Binding a strand edge on a TIGR00266 family protein

The exposed edge of a beta strand poses a twofold problem in recognition. Its backbone offers hydrogen bonds to any suitably aligned strand, so selectivity has to come from the side chains around it. On the TIGR00266 family protein studied here, those side chains were a mixture of nonpolar groups, which prefer burial, and arginines and lysines, whose charges need water or a polar partner. The binder was an 88-residue miniprotein. All structures were predicted, and the binding outcomes rest on computed assessments of those interfaces rather than on measurement.

Target sequence: MQGAGSLPPQLSGTGAARADEIDYRIVGNDMQFVEVELDPGESAIAEAGALMYKDAAVQMDTVFGDGSHDGQGGSSGGLMGKLLSAGKRVVTGESMFTTVFTHAGSGKAKVAFAAPYPGTVLALRLSEHGGRLICQKDSFLAGARGVSLGIAFQRKILTGLFGGEGFIMQKLEGDGWVFVHAGGTVVERDLAPGERIDVDTGCVVAYHASVDMDVRRIAGLKSMFFGGEGVFLATLTGPGKVWMQSLPFSRMAGRMLQAAPQAGGQQRGEGSVLGGLGRLLDGDNRF

Starting binder sequence: MTEEEVKALTEKYEIVADYPIDEDGDIVIINVLLDVYNEGTDESALDDLSEEQRKGIAKAVRKENKKEYGKNAKVNVEFKDGEEFDDD

Modelled complex:
């Protein structure tokens, strides 16, 4: 259906109507990853950089969220107008694109995905959760082709000419499997209608679309010492399920950046010790 | 106002932007809500901004979002006290 806009029509991503039926297994305890099994012609989509391993018969392509490739019509630094799924408009920022893995051979083939930090992989079938989940951008790992991704909302503090740190909540829509990574330990909570909890925004992993998330600013620069995630506090109001994480990636990354050397290895606590040990083993074992 | 003057405002104040994104047919609509605080406090600083400063911030916000989402996107800017700078 034509709108009044000037955007060219795109072929609908058929995945929003029905996702590929894939199989999977979750491997590990505190450092989990997911192995997906594909029949011929089936595909998985994944966050950039998530690939762990794949069978040779699985082809890998980097594409925008609906499997289409950008036609370059007036790109404004983003993926605007190029990301359509199931006939729905999906608006994304500059970081919304995926890698697609398609089994182009015969028999069954496997592809495995892992997040670059310790944690738990949640396997969630969208059809069992109302066809729509809201998920923190950093938590999406992978899903069946046909799952559509979009930005639900974002909030940030403006800096410079409007970069800045904040958070982005994505919407995951469709009927297929999605795999969401929770840093550290995952905790889930079923909220009754009107029941509220306050959660650090970095600790929010995902929630049912029926849950309301109201975000407020926490005053003071002390919250920024934790990688920016402590700048905002979320109040989540039921009804619906919420998944939370104990170790947000930005909190861990922020701690690592604070430990980065300024003068030398010995002044850094555990990182300096490990770095020094690694140099000794590597240098002494050169031959 | 120049971009450098707007940048200075983002360094003097803590400006919080909320970006709900909507659509009307093929047109992306971004309704930016801005709140302004004295740095490190919960104290509103909205009243400290002149009309010229608010216009400058709104113009810069519109420019950034049209760069990110395309020149055809509609970008409306509202300050939390209700003052609006809608995209025509």

In the starting model, the binder's first strand ran alongside the target, with binder I15, A17 and Y19 making backbone hydrogen bonds to target L158, K156 and Q154, respectively. Both binder helices touched the target loop around F162, while binder E14, Y37, T41 and D42 gathered around target R217. Each round mutated the binder and compared the result with the baseline, the best design up to that point.

Round 1. Y37F was predicted to be neutral, and the baseline stayed as it was. This residue in the binder's second strand lay against target R217, and phenylalanine did the same. Binder V6 and T10 lost touch with target F162 at no evident net cost. An aromatic face can rest against an arginine with or without a hydroxyl group, which probably explains why the exchange was tolerated.

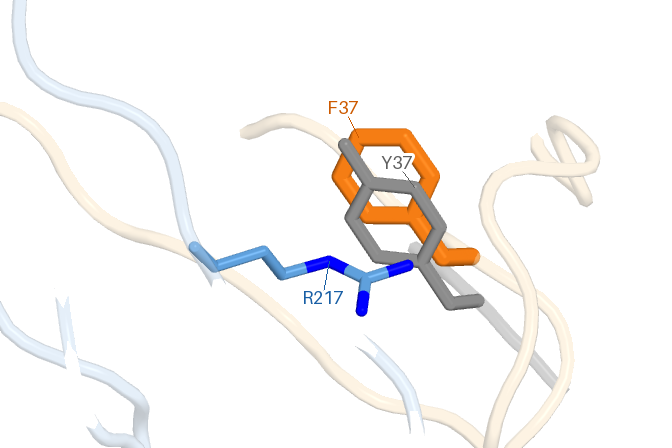
Y37F beside target R217, with the old side chain in gray, the new one in orange and target residues in blue. Only one of the repeated predictions is pictured each time, with dashes for its possible hydrogen bonds; the text follows the consensus of the predictions, so the two can differ.

Round 2. With D18S + I21F, both in the first strand, computed binding went up, and the pair entered the baseline. Binder D18 had formed a salt bridge with target R155; serine gave up the charge but stayed against the arginine and hydrogen bonded to it. I21 had only grazed target I151, whereas the broader phenylalanine ring covered both I151 and F153. The pose shifted as well. Binder Y69 gained a hydrogen bond to target Q154 and binder T10 reached target T159, while contacts from the first helix to target F162 and from binder V16 to target R155 were lost. Better burial of the nonpolar patch is a plausible cause, although neither mutation was tested alone.

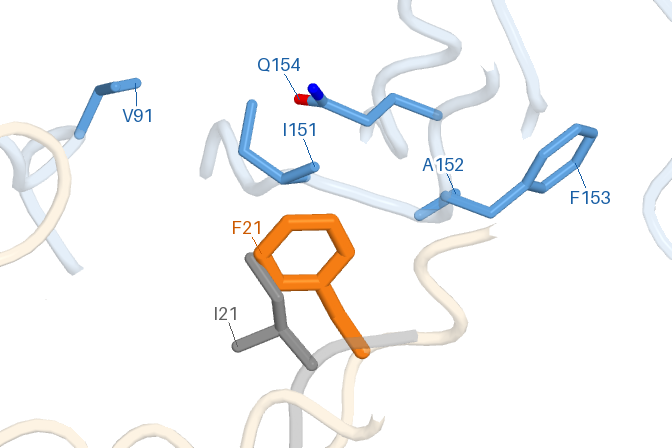
I21F with target I151, A152, F153 and Q154.

Round 3. A17V was predicted to be deleterious and was not kept. Alanine had occupied the middle of the paired strand, hydrogen bonding through its backbone to target K156 and touching target L158. With valine, the complex could no longer be modelled with confidence. Valine ordinarily suits a beta strand, so the likelier difficulty was a lack of room for its branched side chain, though no reliable structure was available to show this.

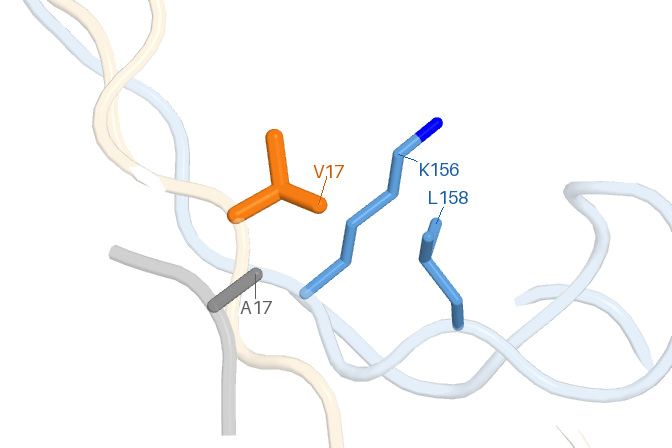
A17V with target K156 and L158.

Round 4. V16I + L33V left computed binding essentially unchanged, so neither mutation was carried forward. In the first strand, binder V16 had touched target F232, and the longer isoleucine also reached target I157 and R217. Position 33, in the second strand, made no lasting contact with the target as either leucine or valine. The added contacts might have been worth little in this setting, or a smaller residue at 33 might have offset them within the binder's own fold.

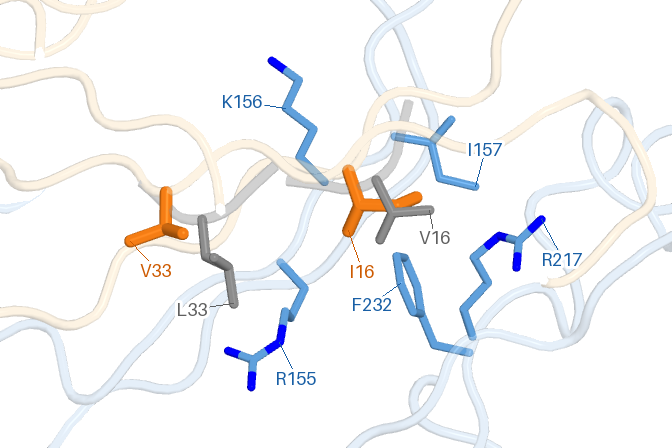
V16I + L33V, shown with target R155, I157, R217 and F232.

Round 5. The predicted effect of E14Y + L34M was negative, and the baseline was retained. Binder E14, in the first strand, had made a salt bridge with target R217, while L34, in the second, had just brushed target L158. The variant had no dependable placement on the target. Tyrosine put a bulky ring where a flexible acid had been, and methionine may have altered the binder's internal packing, but the two effects could not be separated.

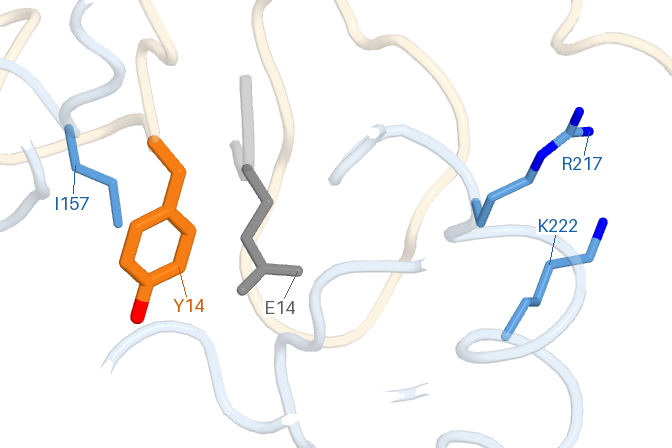
E14Y with target I157, R217 and K222.

Round 6. V16Y + F21W came out behind in the prediction and was discarded. Tyrosine at binder position 16 kept valine's contact with target F232 and added R155, I157 and R217. At position 21, tryptophan still touched target I151 but lost the contact that phenylalanine had made with F153. Either ring may have been too large to sit well, and the longer reach of tyrosine was no guarantee of a better fit.

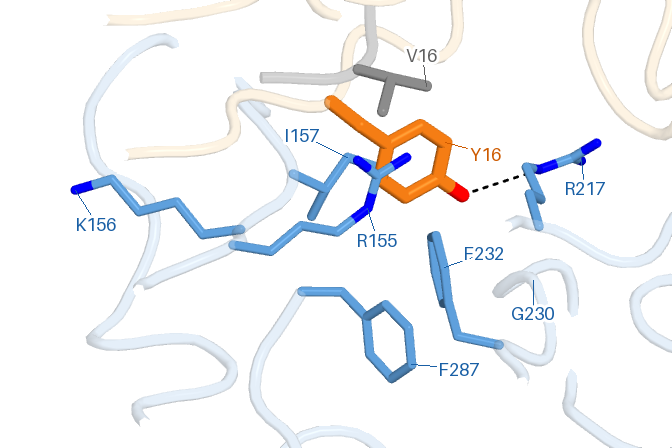
V16Y with target R155, I157, R217 and F232.

Round 7. Y19N + P20I gave a predicted gain and became the new baseline. Binder Y19 had lain across target Q154 and K156. Asparagine gave up that packing but preserved the backbone hydrogen bond to Q154 and added another through its side chain. At position 20, proline had been at the fringe of target A152, and isoleucine only skimmed A152 and F153. Elsewhere, binder V16 traded target F232 for R155, and binder E68 came close to the like-charged target E165. The amide pairing may have helped. So may the removal of proline, which lacks a backbone NH and fits poorly into a regular strand.

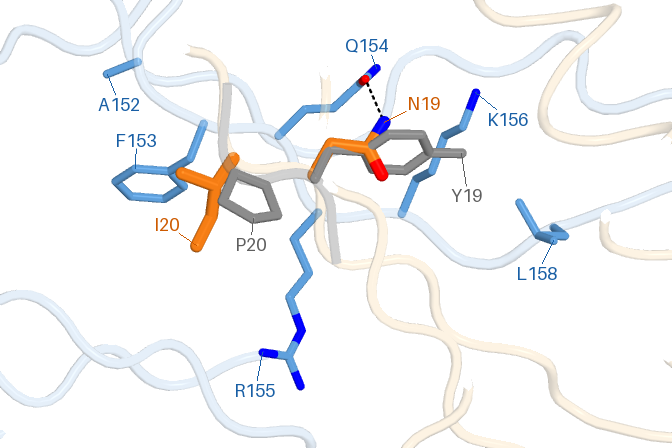
Y19N + P20I with target A152, F153, Q154 and K156.

Round 8. V16I, this time alone, was predicted to be beneficial and was adopted. Valine in the current baseline touched only target R155, whereas isoleucine spanned R155, R217 and F232. Binder S18 also came into contact with target F153. One extra carbon apparently bridged the space between the arginines and the phenyl ring while preserving the branching that favors a strand. The neutral result in round 4 could have reflected either the accompanying L33V or the earlier residues at 19 and 20.

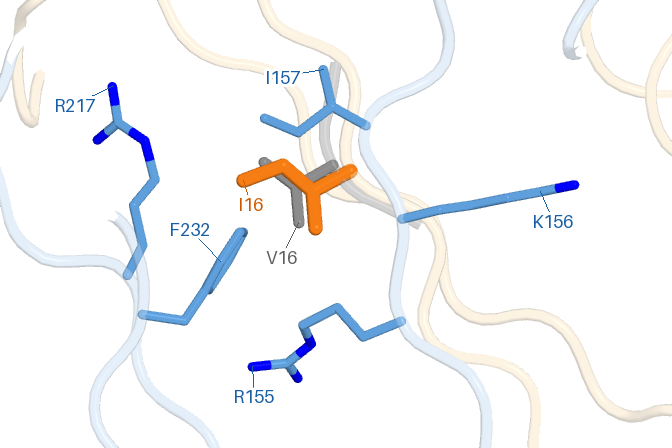
V16I with target R155, R217 and F232.

Round 9. S18Y came out ahead in the prediction and joined the baseline. Binder S18 had touched target F153 and hydrogen bonded to R155. Tyrosine gave up that bond, but it lay against F153, R155 and V215 and formed a hydrogen bond to the backbone of target R217. Binder T10 lost a contact with target F162. Tyrosine seems well matched to such a mixed surface, since its ring can cover nonpolar groups and an arginine while its hydroxyl reaches a polar partner beyond them.

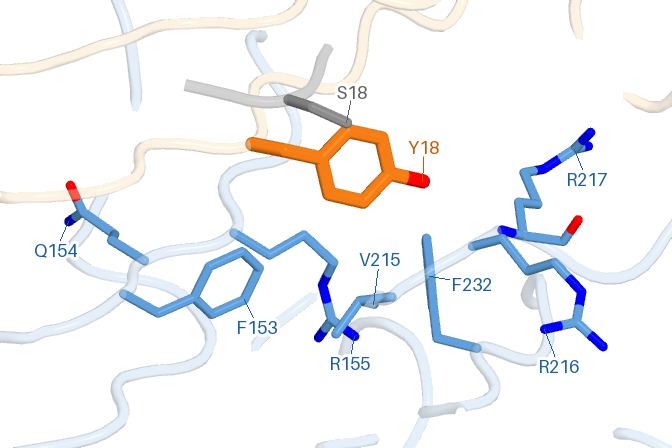
S18Y with target F153, R155, V215 and R217.

Round 10. K7E + E23V brought no appreciable change in the prediction and was not retained. In the first helix, position 7 touched target G160 whether it carried a positive or a negative charge. At position 23 of the first strand, valine abolished the salt bridge to target K171 and found no stable contact in its place. Binder V6 and T10 regained target F162, while T10 lost a hydrogen bond to the backbone of target G160. The salt bridge may have contributed little, or the changes may have cancelled.

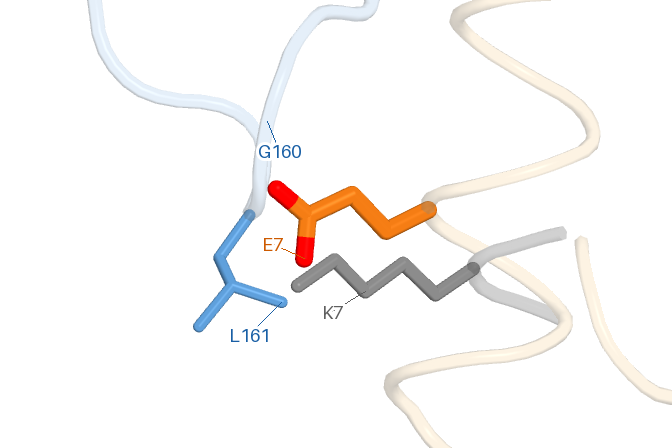
K7E with target G160 and L161.

Round 11. K7Q was predicted to be neutral, leaving the baseline in place. Lysine had rested against target G160, while glutamine made only glancing contact with G160 and L161. Binder E23 picked up a salt bridge with target K88. Together with the previous round, this suggested that the target loop had little preference for the charge at binder position 7.

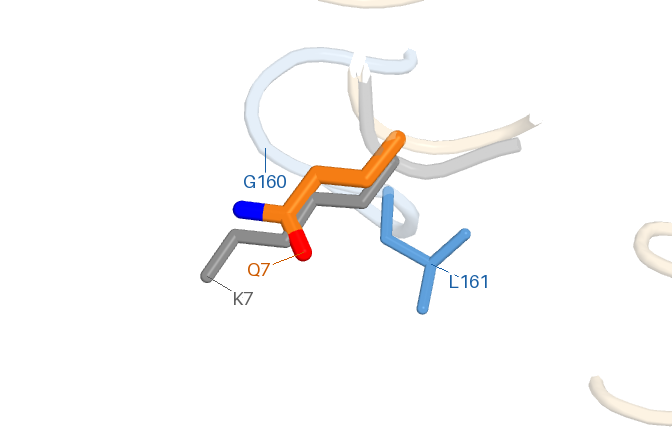
K7Q with target G160 and L161.

Round 12. Computed binding went down with E14W + I16N, and the pair was dropped. Binder E14 had formed salt bridges with target R217 and K222; tryptophan instead lay against target I157 and E229. Asparagine at 16 kept target F232 but lost isoleucine's contacts with R155 and R217. The salt bridge from binder D42 to target R217 also disappeared. Stripping several partners from that arginine together was a plausible cause, as was putting a polar amide in a place that had suited isoleucine.

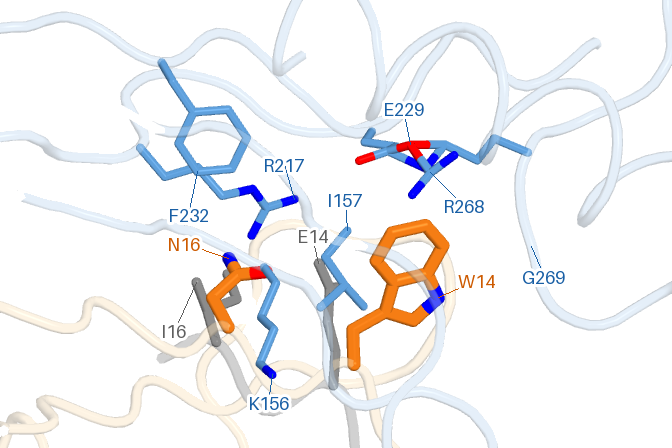
E14W + I16N with target I157, R217, E229 and F232.

Round 13. For A60L, the prediction showed neither gain nor loss, and alanine was kept. In the baseline, this residue of the second helix had no consistent contact with the target. Leucine reached target F162, while binder K7 lost its contact with target G160. The new nonpolar contact was chemically reasonable, but it may simply have exchanged one hold on this loop for another.

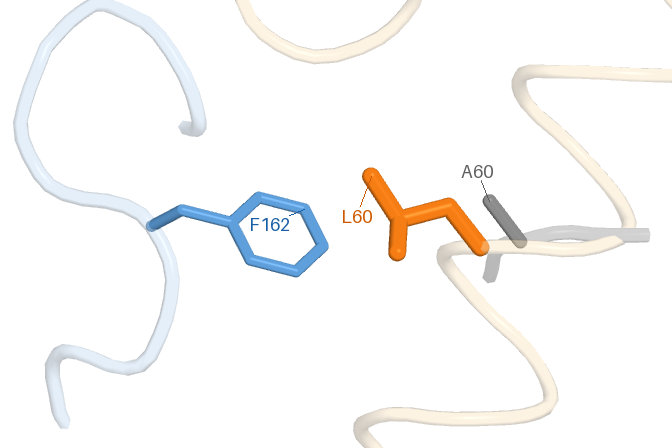
A60L with target F162.

Round 14. T41I produced a large predicted loss and was rejected. Binder T41 lay in a loop and hydrogen bonded to target R217 through its backbone. The isoleucine variant yielded no trustworthy model of the complex. Isoleucine has the same backbone groups, so that contact alone did not explain the result. Threonine's smaller size or its hydroxyl may have been needed to shape the loop, which also presented D42 to the target.

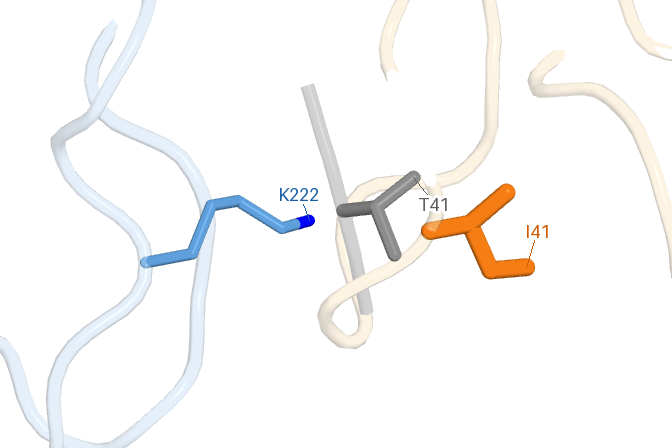
T41I near target K222, with the variant laid onto the earlier design's pose.

Round 15. E14M was about level with the baseline in the prediction and was not adopted. Methionine lost the salt bridges to target R217 and K222 but lay alongside R217, which binder I16 no longer touched. A negative charge at binder position 14 therefore appeared dispensable. The losses in rounds 5 and 12 more likely arose from aromatic bulk or from the accompanying mutations than from removal of the charge alone.

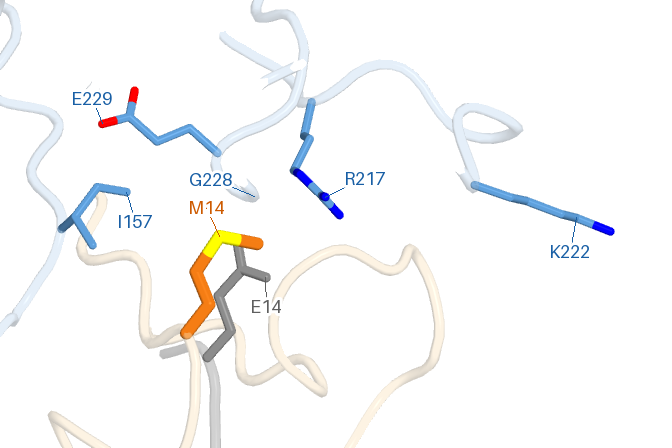
E14M with target I157, R217 and K222.

Round 16. Y37H + G70K was predicted to be strongly deleterious, and the baseline stood. Binder Y37 had lain against target R217, while the loop residue G70 had no regular contact with the target. The variant could not be placed with confidence. Histidine offers a smaller, more polar ring than tyrosine or the tolerated phenylalanine, and replacing glycine can strain a turn. Either change could have been responsible.

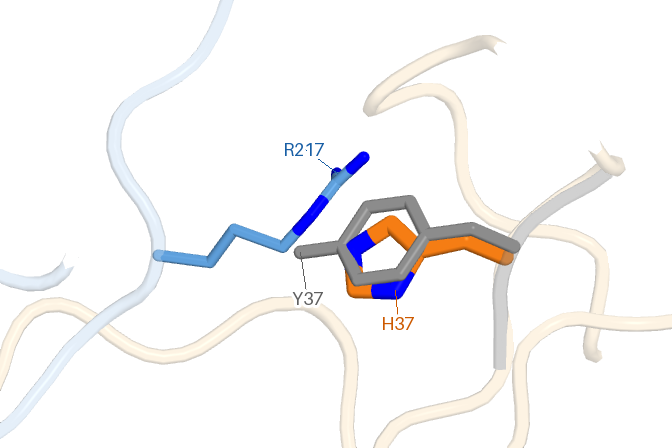
Y37H near target R217, with the variant laid onto the earlier design's pose.

The best design was the baseline established in round 9, which differed from the start by V16I + D18Y + Y19N + P20I + I21F. Its predicted binding was far better than that of the starting design, and its interface was modelled with confidence.

Final binder sequence: MTEEEVKALTEKYEIIAYNIFDEDGDIVIINVLLDVYNEGTDESALDDLSEEQRKGIAKAVRKENKKEYGKNAKVNVEFKDGEEFDDD

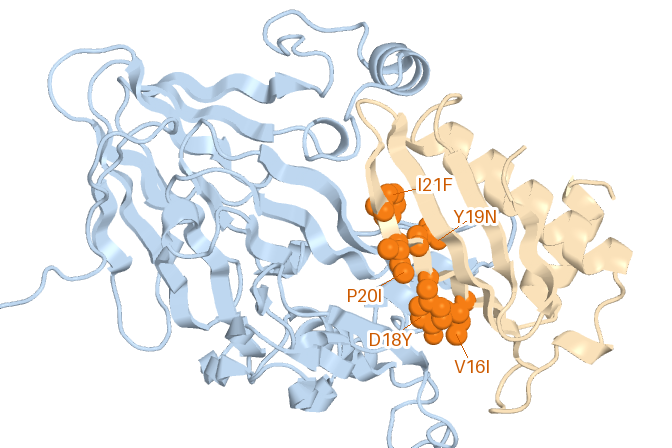
The whole final complex, with the target in pale blue, the binder in pale orange and the side chains that differ from the start as orange spheres.

For this target, the predictions favored a binder strand whose backbone paired with target L158, K156, Q154 and A152 through binder positions 15, 17, 19 and 21. Along that strand, they favored a small alanine at 17, isoleucine at 16 against target R155, R217 and F232, and tyrosine at 18 to cover F153, R155 and V215 while reaching the backbone of R217. Phenylalanine at 21, over target I151 and F153, and asparagine at 19 with isoleucine at 20 were also favored, although each arrived as part of a pair. Around target R217, the models supported keeping tyrosine or phenylalanine at binder position 37, a flexible glutamate or methionine at 14, and the loop bearing T41 and D42. Changes at 7 and 60, facing the target loop from G160 to F162, made little predicted difference.

The clearest things to avoid, according to the predictions, were valine at binder position 17 and isoleucine at 41. Large aromatics at 14, tyrosine or asparagine at 16, tryptophan at 21, methionine at 34, histidine at 37 and lysine at 70 were also suspect, but each was tested only alongside another mutation.